# Worked Example: Shaping a Nanobody Interface by Substitution

The target is a transcription regulator AsnC/Lrp ligand binding domain-containing protein from Pseudomonadota, and the binder is a nanobody.

Target sequence: MAFVEVRLSDTRESALRDFNEAARGIPEIEECHLIAGGFDYLLKVRTPGISSYRRVLAESISSLPYVASTSTYVAMEAVKELGP

Starting nanobody sequence: DVQLQESGGGSVQAGGSLTLSCTASGLTSSDYKLGWYRQAPGKERELIATINSLGYAWYKDSVQGRFIITRDNTGDNTKSTVTLQMNRLKPEDTAVYYCNTVNTRTREHTWGQGTRVTVSS

Predicted starting complex, target first:
């Protein structure tokens, strides 16, 4: 599981709509949150393994409309998560 | 400085094809995202196709399946050519088309001068 910070090159309302629509179409993205802060979106991404993750990042996430850069944080351990 | 040189616009009948080309020079690395925007009269400029530094593309739904973006870099990474093959053109594709680069580290944009495409019914 990994968390991905996304920075867009354009944050106009129409750019956000295009990004949101495209992101919804990527099944490996479990969560996608618009962030008020130093970057624009935080993604939670889950794949079967590291090679699948590298492919998803290169093909799907980095190609999303208006994406300028990404930063990835691989979760080593889930210390606490929301339960049922 | 990054400089863009666009070519390939013009007039064509509906159903026809055009190819737009843009050469970006003055690049310092391969870390540039390249793309095509268009702007019809009275409309907001919109991103229609983009291609990342690894060659993976995204297309807006209105052009998906008709337009193909490709990218060719020089071996020293100082120059890239991005191409937009436009097929099965429709009158609603009539617009000024702009080549764009984004430095993925700085998020700085460079814009082409714009190339007019007119599609007649």
């Amino acid at each position: 599981m990994a968390f991905v910070e996304v920075r867009l090159s354009d944050t106009r309302e129409s750019a956000l709509r295009d990004f949101n629509e495209a992101a919804r179409g990527i099944p490996e993205i479990e969560e996608c949150h618009l962030i008020a802060g130093g970057f624009d979106y935080l993604l939670k991404v889950r794949t079967p393994g590291i090679s699948s993750y590298r492919r998803v990042l290169a093909e799907s996430i980095s190609s999303l409309p208006y994406v300028a850069s990404t930063s990835t944080y691989v979760a080593m351990e889930a210390v606490k998560e929301l339960g049922p | 400085d990054v400089q863009l040189q666009e070519s390939g616009g013009g007039s064509v009948q509906a159903g026809g094809s055009l190819t737009l080309s843009c050469t970006a020079s003055g690049l310092t690395s391969s870390d540039y995202k390249l793309g095509w925007y268009r702007q019809a009269p009275g409309k907001e400029r919109e991103l229609i196709a983009t291609i990342n530094s690894l060659g993976y593309a995204w297309y807006k739904d209105s052009v998906q399946g008709r337009f193909i973006i490709t990218r060719d870099n020089t071996g020293d990474n100082t120059k890239s050519t991005v191409t937009l093959q436009m097929n099965r053109l429709k009158p609603e594709d009539t617009a000024v088309y702009y080549c764009n680069t984004v430095n993925t580290r700085t998020r700085e944009h460079t814009w082409g001068q714009g190339t007019r495409v007119t599609v007649s019914s």

Residues are numbered sequentially along each chain. Every structure and every binding outcome below is computed from modelled complexes of the two proteins; none is measured.

## 1. K33I + T50L

The K33I + T50L variant is predicted to show much poorer binding than the template, the name used here for the best design so far. The template therefore stays as it is. In the template, binder K33 in CDR1 uses its side chain to hydrogen bond to the backbone of target S62, L64 and V67, where a helix runs into a loop. Binder T50 in CDR2 has only slight contact with target S63. In the variant, the model places neither new side chain reliably. A likely reason is that isoleucine, being nonpolar, cannot replace lysine's hydrogen bonds, though the pair does not show how much T50L contributes.

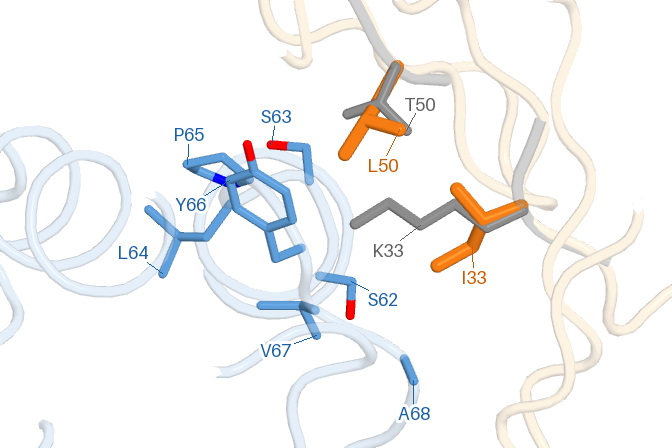
K33I + T50L laid onto the earlier design's pose near target residues S62 to A68, with the old side chains gray, the new ones orange and the target's residues blue. Each close-up shows one of several predicted models, with close polar atoms joined by dashes; a bond that most other predictions lack is treated as absent in the text.

## 2. W58Y + R107G

The W58Y + R107G substitutions are predicted to reduce affinity for the target by a large margin, and the template is unchanged. Binder W58, in CDR2, lies against target P65 in a loop. Binder R107, in CDR3, sits against target R7 and A68 and forms a salt bridge with target D40, all three on strands. Neither replacement is positioned with confidence. Glycine has no side chain with which to reach D40, so loss of the salt bridge probably matters. Tyrosine keeps an aromatic ring at position 58, but its own effect cannot be separated from that of R107G.

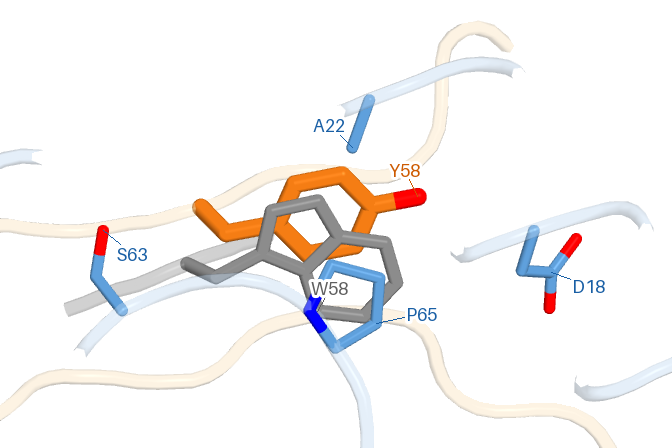
Close-up of W58Y, with target residues D18, A22, S63 and P65.

## 3. W58V + H109Q

When W58V + H109Q is introduced into the template, predicted binding to the target declines sharply. The template again stands. Binder W58 is the same tryptophan that covers target P65. Binder H109, in CDR3, packs against target S9, a loop residue, and its side chain hydrogen bonds to the S9 backbone. The model gives no trustworthy placement for V58 or Q109. Valine is smaller than tryptophan and has no aromatic ring, which may weaken the contact with P65. Glutamine is still polar, so the contacts do not say whether H109Q adds to the loss.

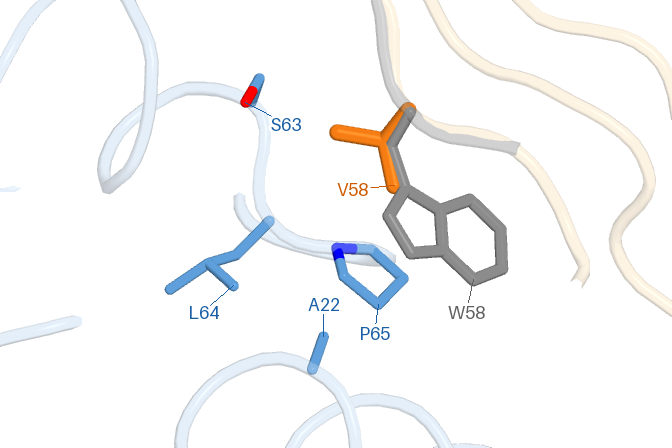
W58V laid onto the earlier design's pose, with target residues A22, S63, L64 and P65.

## 4. Y56K

Swapping in Y56K is predicted to leave the binder a weaker binder of the target, so the template keeps its tyrosine. Binder Y56, in CDR2, touches target A58 and E59. Lysine keeps the contact with E59, a helix residue, but loses the one with A58. Elsewhere, binder T104 no longer rests against target A68. Lysine and glutamate carry opposite charges, yet the model shows no salt bridge between them. The charge on lysine perhaps fits poorly at a position that otherwise contributes mainly packing.

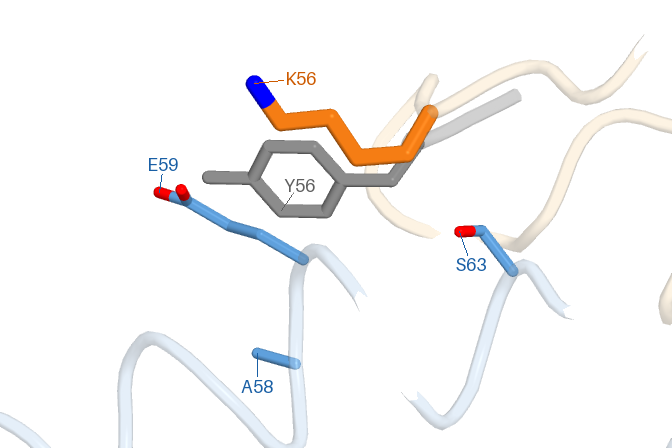
Close-up of Y56K, with target residues A58, E59 and S63.

## 5. Y56L + T104G

The Y56L + T104G variant is predicted to show better binding, and both substitutions pass into the template. Binder L56 still packs against target E59 but, like lysine before it, gives up A58. In CDR3, T104 had packed on target A68; G104 instead makes a hydrogen bond through its own backbone to target S69, on the same strand. Nearby, the side chain of binder R107 gains hydrogen bonds to the backbone of target L8 and G38 while losing its packing on A68. These new polar contacts are a plausible source of the gain, but the two substitutions arrive together and neither can be credited alone.

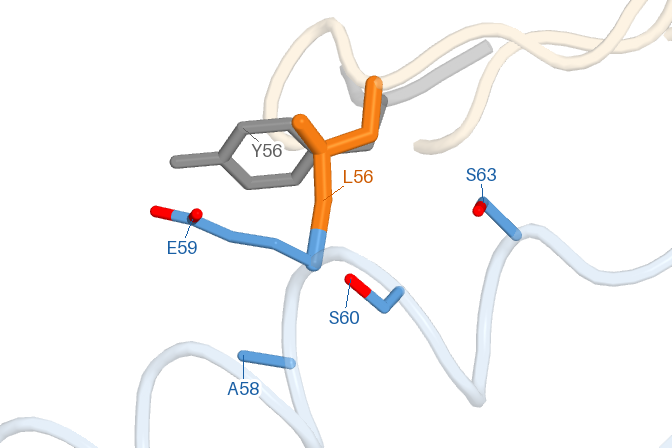
Close-up of Y56L, with target residues A58, E59, S60 and S63.

## 6. G104Q

The G104Q substitution is predicted to reduce affinity for the target, and glycine remains in the template. Binder G104 holds target S69 through a backbone hydrogen bond. With glutamine that bond is gone, and the longer side chain only grazes target A68 and S69. Binder R107 packs on A68 again and is no longer close to the like-charged target R7, but it loses its hydrogen bond to the backbone of G38. The likely explanation is that glutamine's weak contacts do not repay the hydrogen bonds lost.

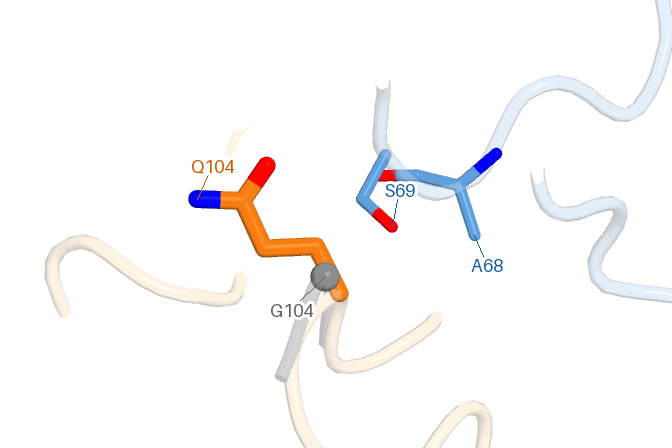
Close-up of G104Q, with target residues A68 and S69.

## 7. G104T

When G104T is introduced into the template, predicted binding to the target falls steeply, so G104 is retained. This substitution restores the original threonine while leaving L56 in place. It therefore isolates position 104: with leucine at 56, glycine is strongly preferred to threonine in the predictions. The backbone hydrogen bond from binder G104 to target S69 is the contact at stake, but T104 has no reliable placement in the model, so the contacts cannot explain the size of the drop.

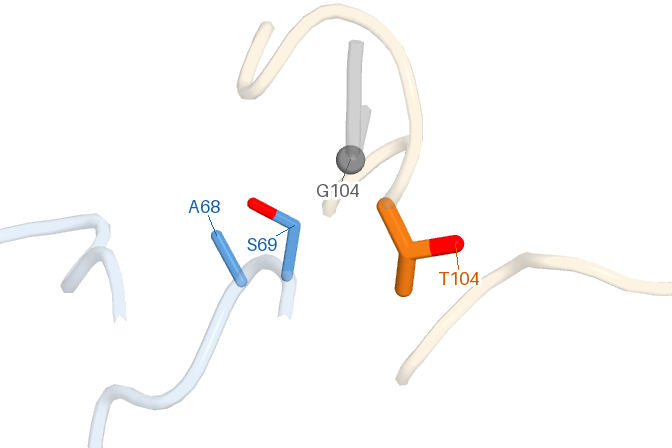
Close-up of G104T, with target residues A68 and S69.

## 8. H109S

Swapping in H109S is predicted to leave the binder a much weaker binder of the target; the template keeps H109. Here the histidine side chain hydrogen bonds to the backbone of target S9, while serine makes no lasting contact with the target. The losses spread through CDR3: binder G104 loses its hydrogen bond to target S69, and R107 loses both its salt bridge with target D40 and its hydrogen bond to the G38 backbone. Binder V102 and R107 now pack on target A68, without making up the difference. Serine is much smaller than histidine, which probably explains why it fails to hold S9.

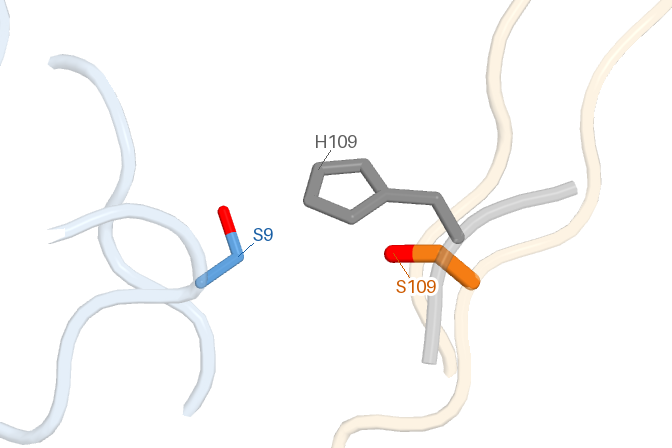
Close-up of H109S, with target residue S9.

## 9. G104V

The G104V variant is predicted to show far poorer binding, and the template does not change. Once more the contact at risk is the backbone hydrogen bond between binder G104 and target S69. The model does not settle on a dependable position for V104. Valine offers a nonpolar surface beside target A68, but there is no sign of a contact that makes use of it, and the structure gives no clear reason for so large a loss.

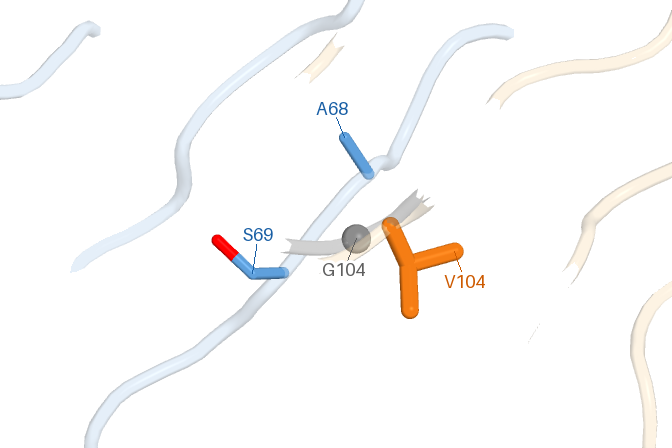
Close-up of G104V, with target residues A68 and S69.

## 10. T50N

The T50N substitution is predicted to enhance affinity for the target, and N50 joins the template. Binder T50, in CDR2, had only marginal contact with target S63, near the end of a helix. Asparagine's side chain makes a hydrogen bond to the S63 backbone. This is a single substitution, so the predicted gain belongs to it, and the new hydrogen bond is the probable reason.

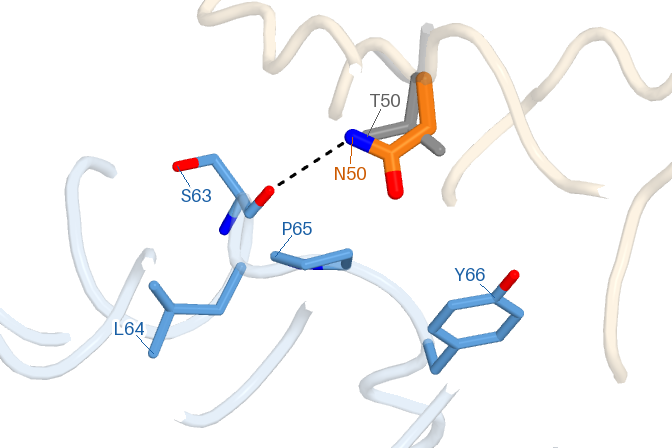
Close-up of T50N, with target residues S63, L64, P65 and Y66.

## 11. S30N

When S30N is introduced into the template, predicted binding to the target holds steady, and the template keeps S30. Position 30 is in CDR1, and neither the serine nor the asparagine has a lasting contact with the target. Exchanging one small polar residue for another away from the interface would be expected to change little.

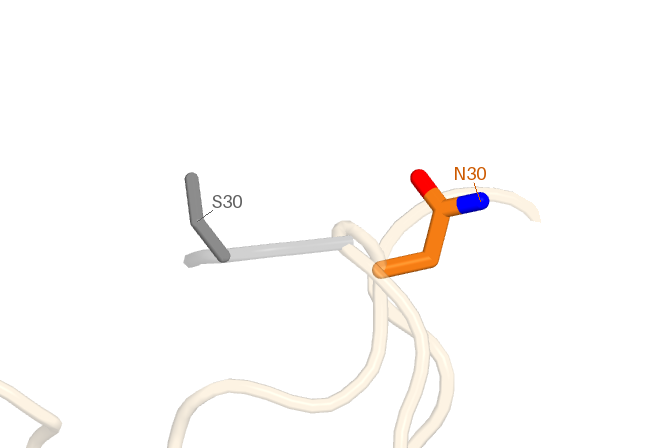
S30N, with the old binder laid onto the new pose and no target residue close enough to be drawn.

## 12. N52T

Swapping in N52T is predicted to leave the binder a stronger binder of the target, and T52 enters the template. Binder N52, in CDR2, hydrogen bonds to target S62. Threonine exchanges that bond for one to target E59 and also packs against E59 and S63, all on helical parts of the target. Binder Y32, in CDR1, now packs on S62 as well. Threonine's methyl group may favor the added packing, which asparagine does not show.

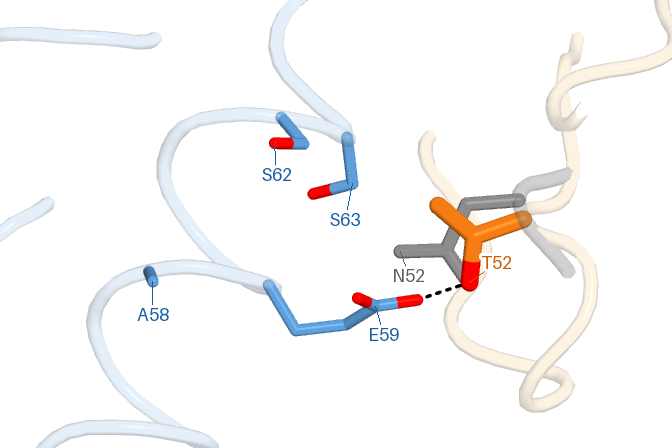
Close-up of N52T, with target residues A58, E59, S62 and S63.

## 13. G104L

The G104L variant is predicted to show essentially unchanged binding, so the template keeps G104. Leucine loses the backbone hydrogen bond to target S69 but packs on target A68. Other contacts shift both ways. Binder E44 packs on target R12 but loses its hydrogen bond to S14; T52 moves its packing from E59 to S62; W58 gains contact with D18; and Y32 loses S62. Leucine's nonpolar contact with A68 may offset the lost hydrogen bond. Size alone therefore cannot explain the poor predictions for threonine and valine, both smaller than leucine.

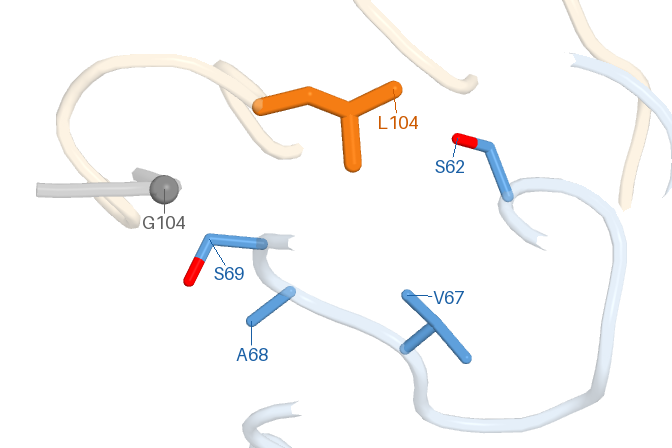
Close-up of G104L, with target residues S62, V67, A68 and S69.

## 14. L56F + G104H

The L56F + G104H substitutions are predicted to reduce affinity for the target, and neither is kept. In the template, binder L56 packs against target E59, S60 and S63. Phenylalanine keeps E59, adds V56 and loses the two serines. Binder H104 hydrogen bonds to the backbone of target A68 and packs on S69, so position 104 is still engaged. Binder R107, however, loses its hydrogen bonds to the backbone of L8 and G38, a likely part of the cost. The pair does not reveal which substitution is responsible.

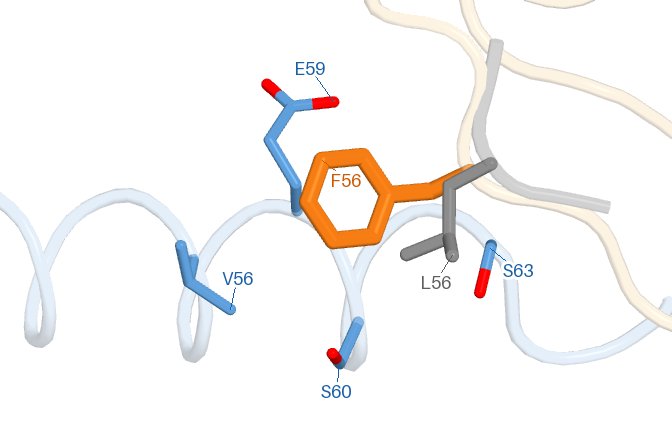
Close-up of L56F, with target residues V56, E59, S60 and S63.

## 15. K33R + S53L

When K33R + S53L is introduced into the template, predicted binding to the target drops severely, and the template is untouched. Arginine keeps the positive charge of binder K33 and its hydrogen bonds to the backbone of target S62 and V67. It exchanges the one to L64 for one to A68 and also packs on V67. In CDR2, binder S53 has slight contact with target E59, and L53 has none that lasts. Binder T52 also loses its packing on E59. These changes look too modest to account for the outcome, and the two substitutions cannot be separated.

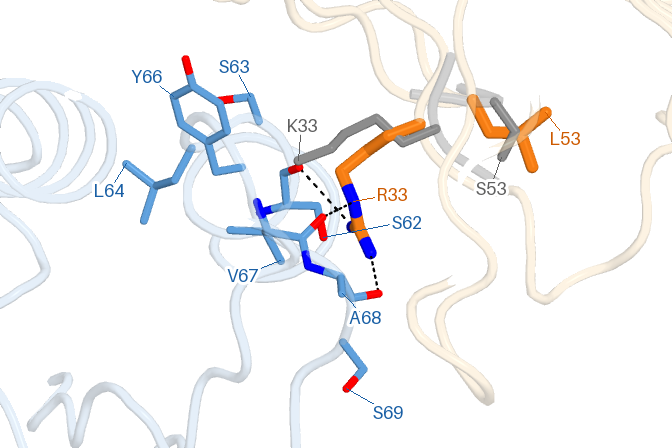
Close-up of K33R + S53L, with target residues S62, S63, L64, Y66, V67, A68 and S69.

## 16. T52I + L54H

Swapping in T52I + L54H is predicted to leave the binder an about equally good binder of the target, so the template stays as it is. Isoleucine cannot make threonine's side-chain hydrogen bond to target E59, but it packs on E59, S62 and S63. Binder H54 rests on E59 just as L54 does. Preserved packing probably explains the steady prediction, although opposing effects from the two substitutions could also cancel.

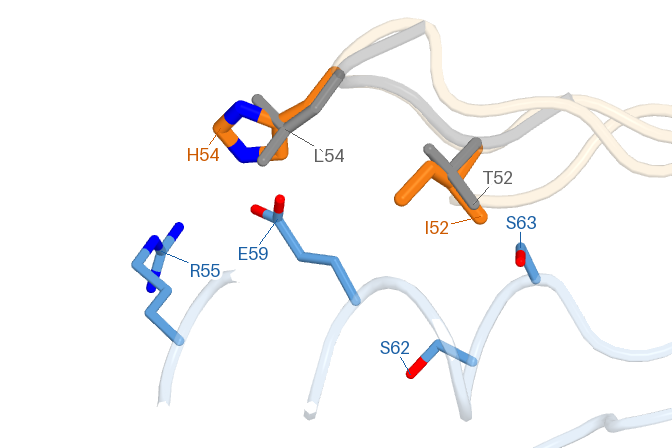
Close-up of T52I + L54H, with target residues R55, E59, S62 and S63.

## The final design

The best design overall is the N52T variant, which carries Y56L, T104G, T50N and N52T together. It is predicted to bind far better than the starting nanobody, and its interface is modelled with confidence.

Final nanobody sequence: DVQLQESGGGSVQAGGSLTLSCTASGLTSSDYKLGWYRQAPGKERELIANITSLGLAWYKDSVQGRFIITRDNTGDNTKSTVTLQMNRLKPEDTAVYYCNTVNGRTREHTWGQGTRVTVSS

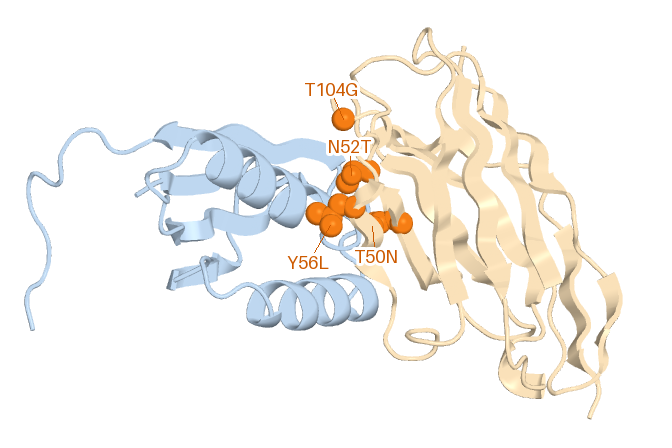
The whole final complex, with the target pale blue, the binder pale orange and the side chains that differ from the start shown as orange spheres.

## What this target wants from a binder

The predictions favor a CDR2 that packs on the target's helical residues E59 and S63 and adds a few hydrogen bonds. At position 50, a side chain that hydrogen bonds to the S63 backbone is favored, as asparagine shows. Position 52 suits threonine better than asparagine; isoleucine also seems acceptable, though it was tried only alongside L54H. At position 56, leucine belongs to the best design but was never tested alone against tyrosine. Lysine is disfavored there, and phenylalanine is doubtful because it came with G104H.

In CDR3, the predictions favor glycine at position 104, whose backbone bonds to target S69. Leucine is tolerated, glutamine is worse, and threonine and valine are much worse; histidine is unresolved. Histidine at 109 should stay to hold the S9 backbone, since serine alone is predicted to be very costly. Arginine at 107 is best kept for its salt bridge with D40 and its hydrogen bonds to the target backbone, though its replacement was tested only together with W58Y.

Lysine at 33 and tryptophan at 58 also look worth preserving. Every variant that changed them is predicted to be far worse, but always with a second substitution present. K33R adds a caution: matching charge and keeping most of the hydrogen bonds does not guarantee a good prediction. Framework residues E44 and K60 form salt bridges with target R12 and D18, and L47 packs on P65 and Y66. None of these was varied, so their importance is inferred from contacts alone.

Above all, the predictions advise against giving up the polar contacts of CDR3, or placing a charge at position 56 merely because E59 is nearby.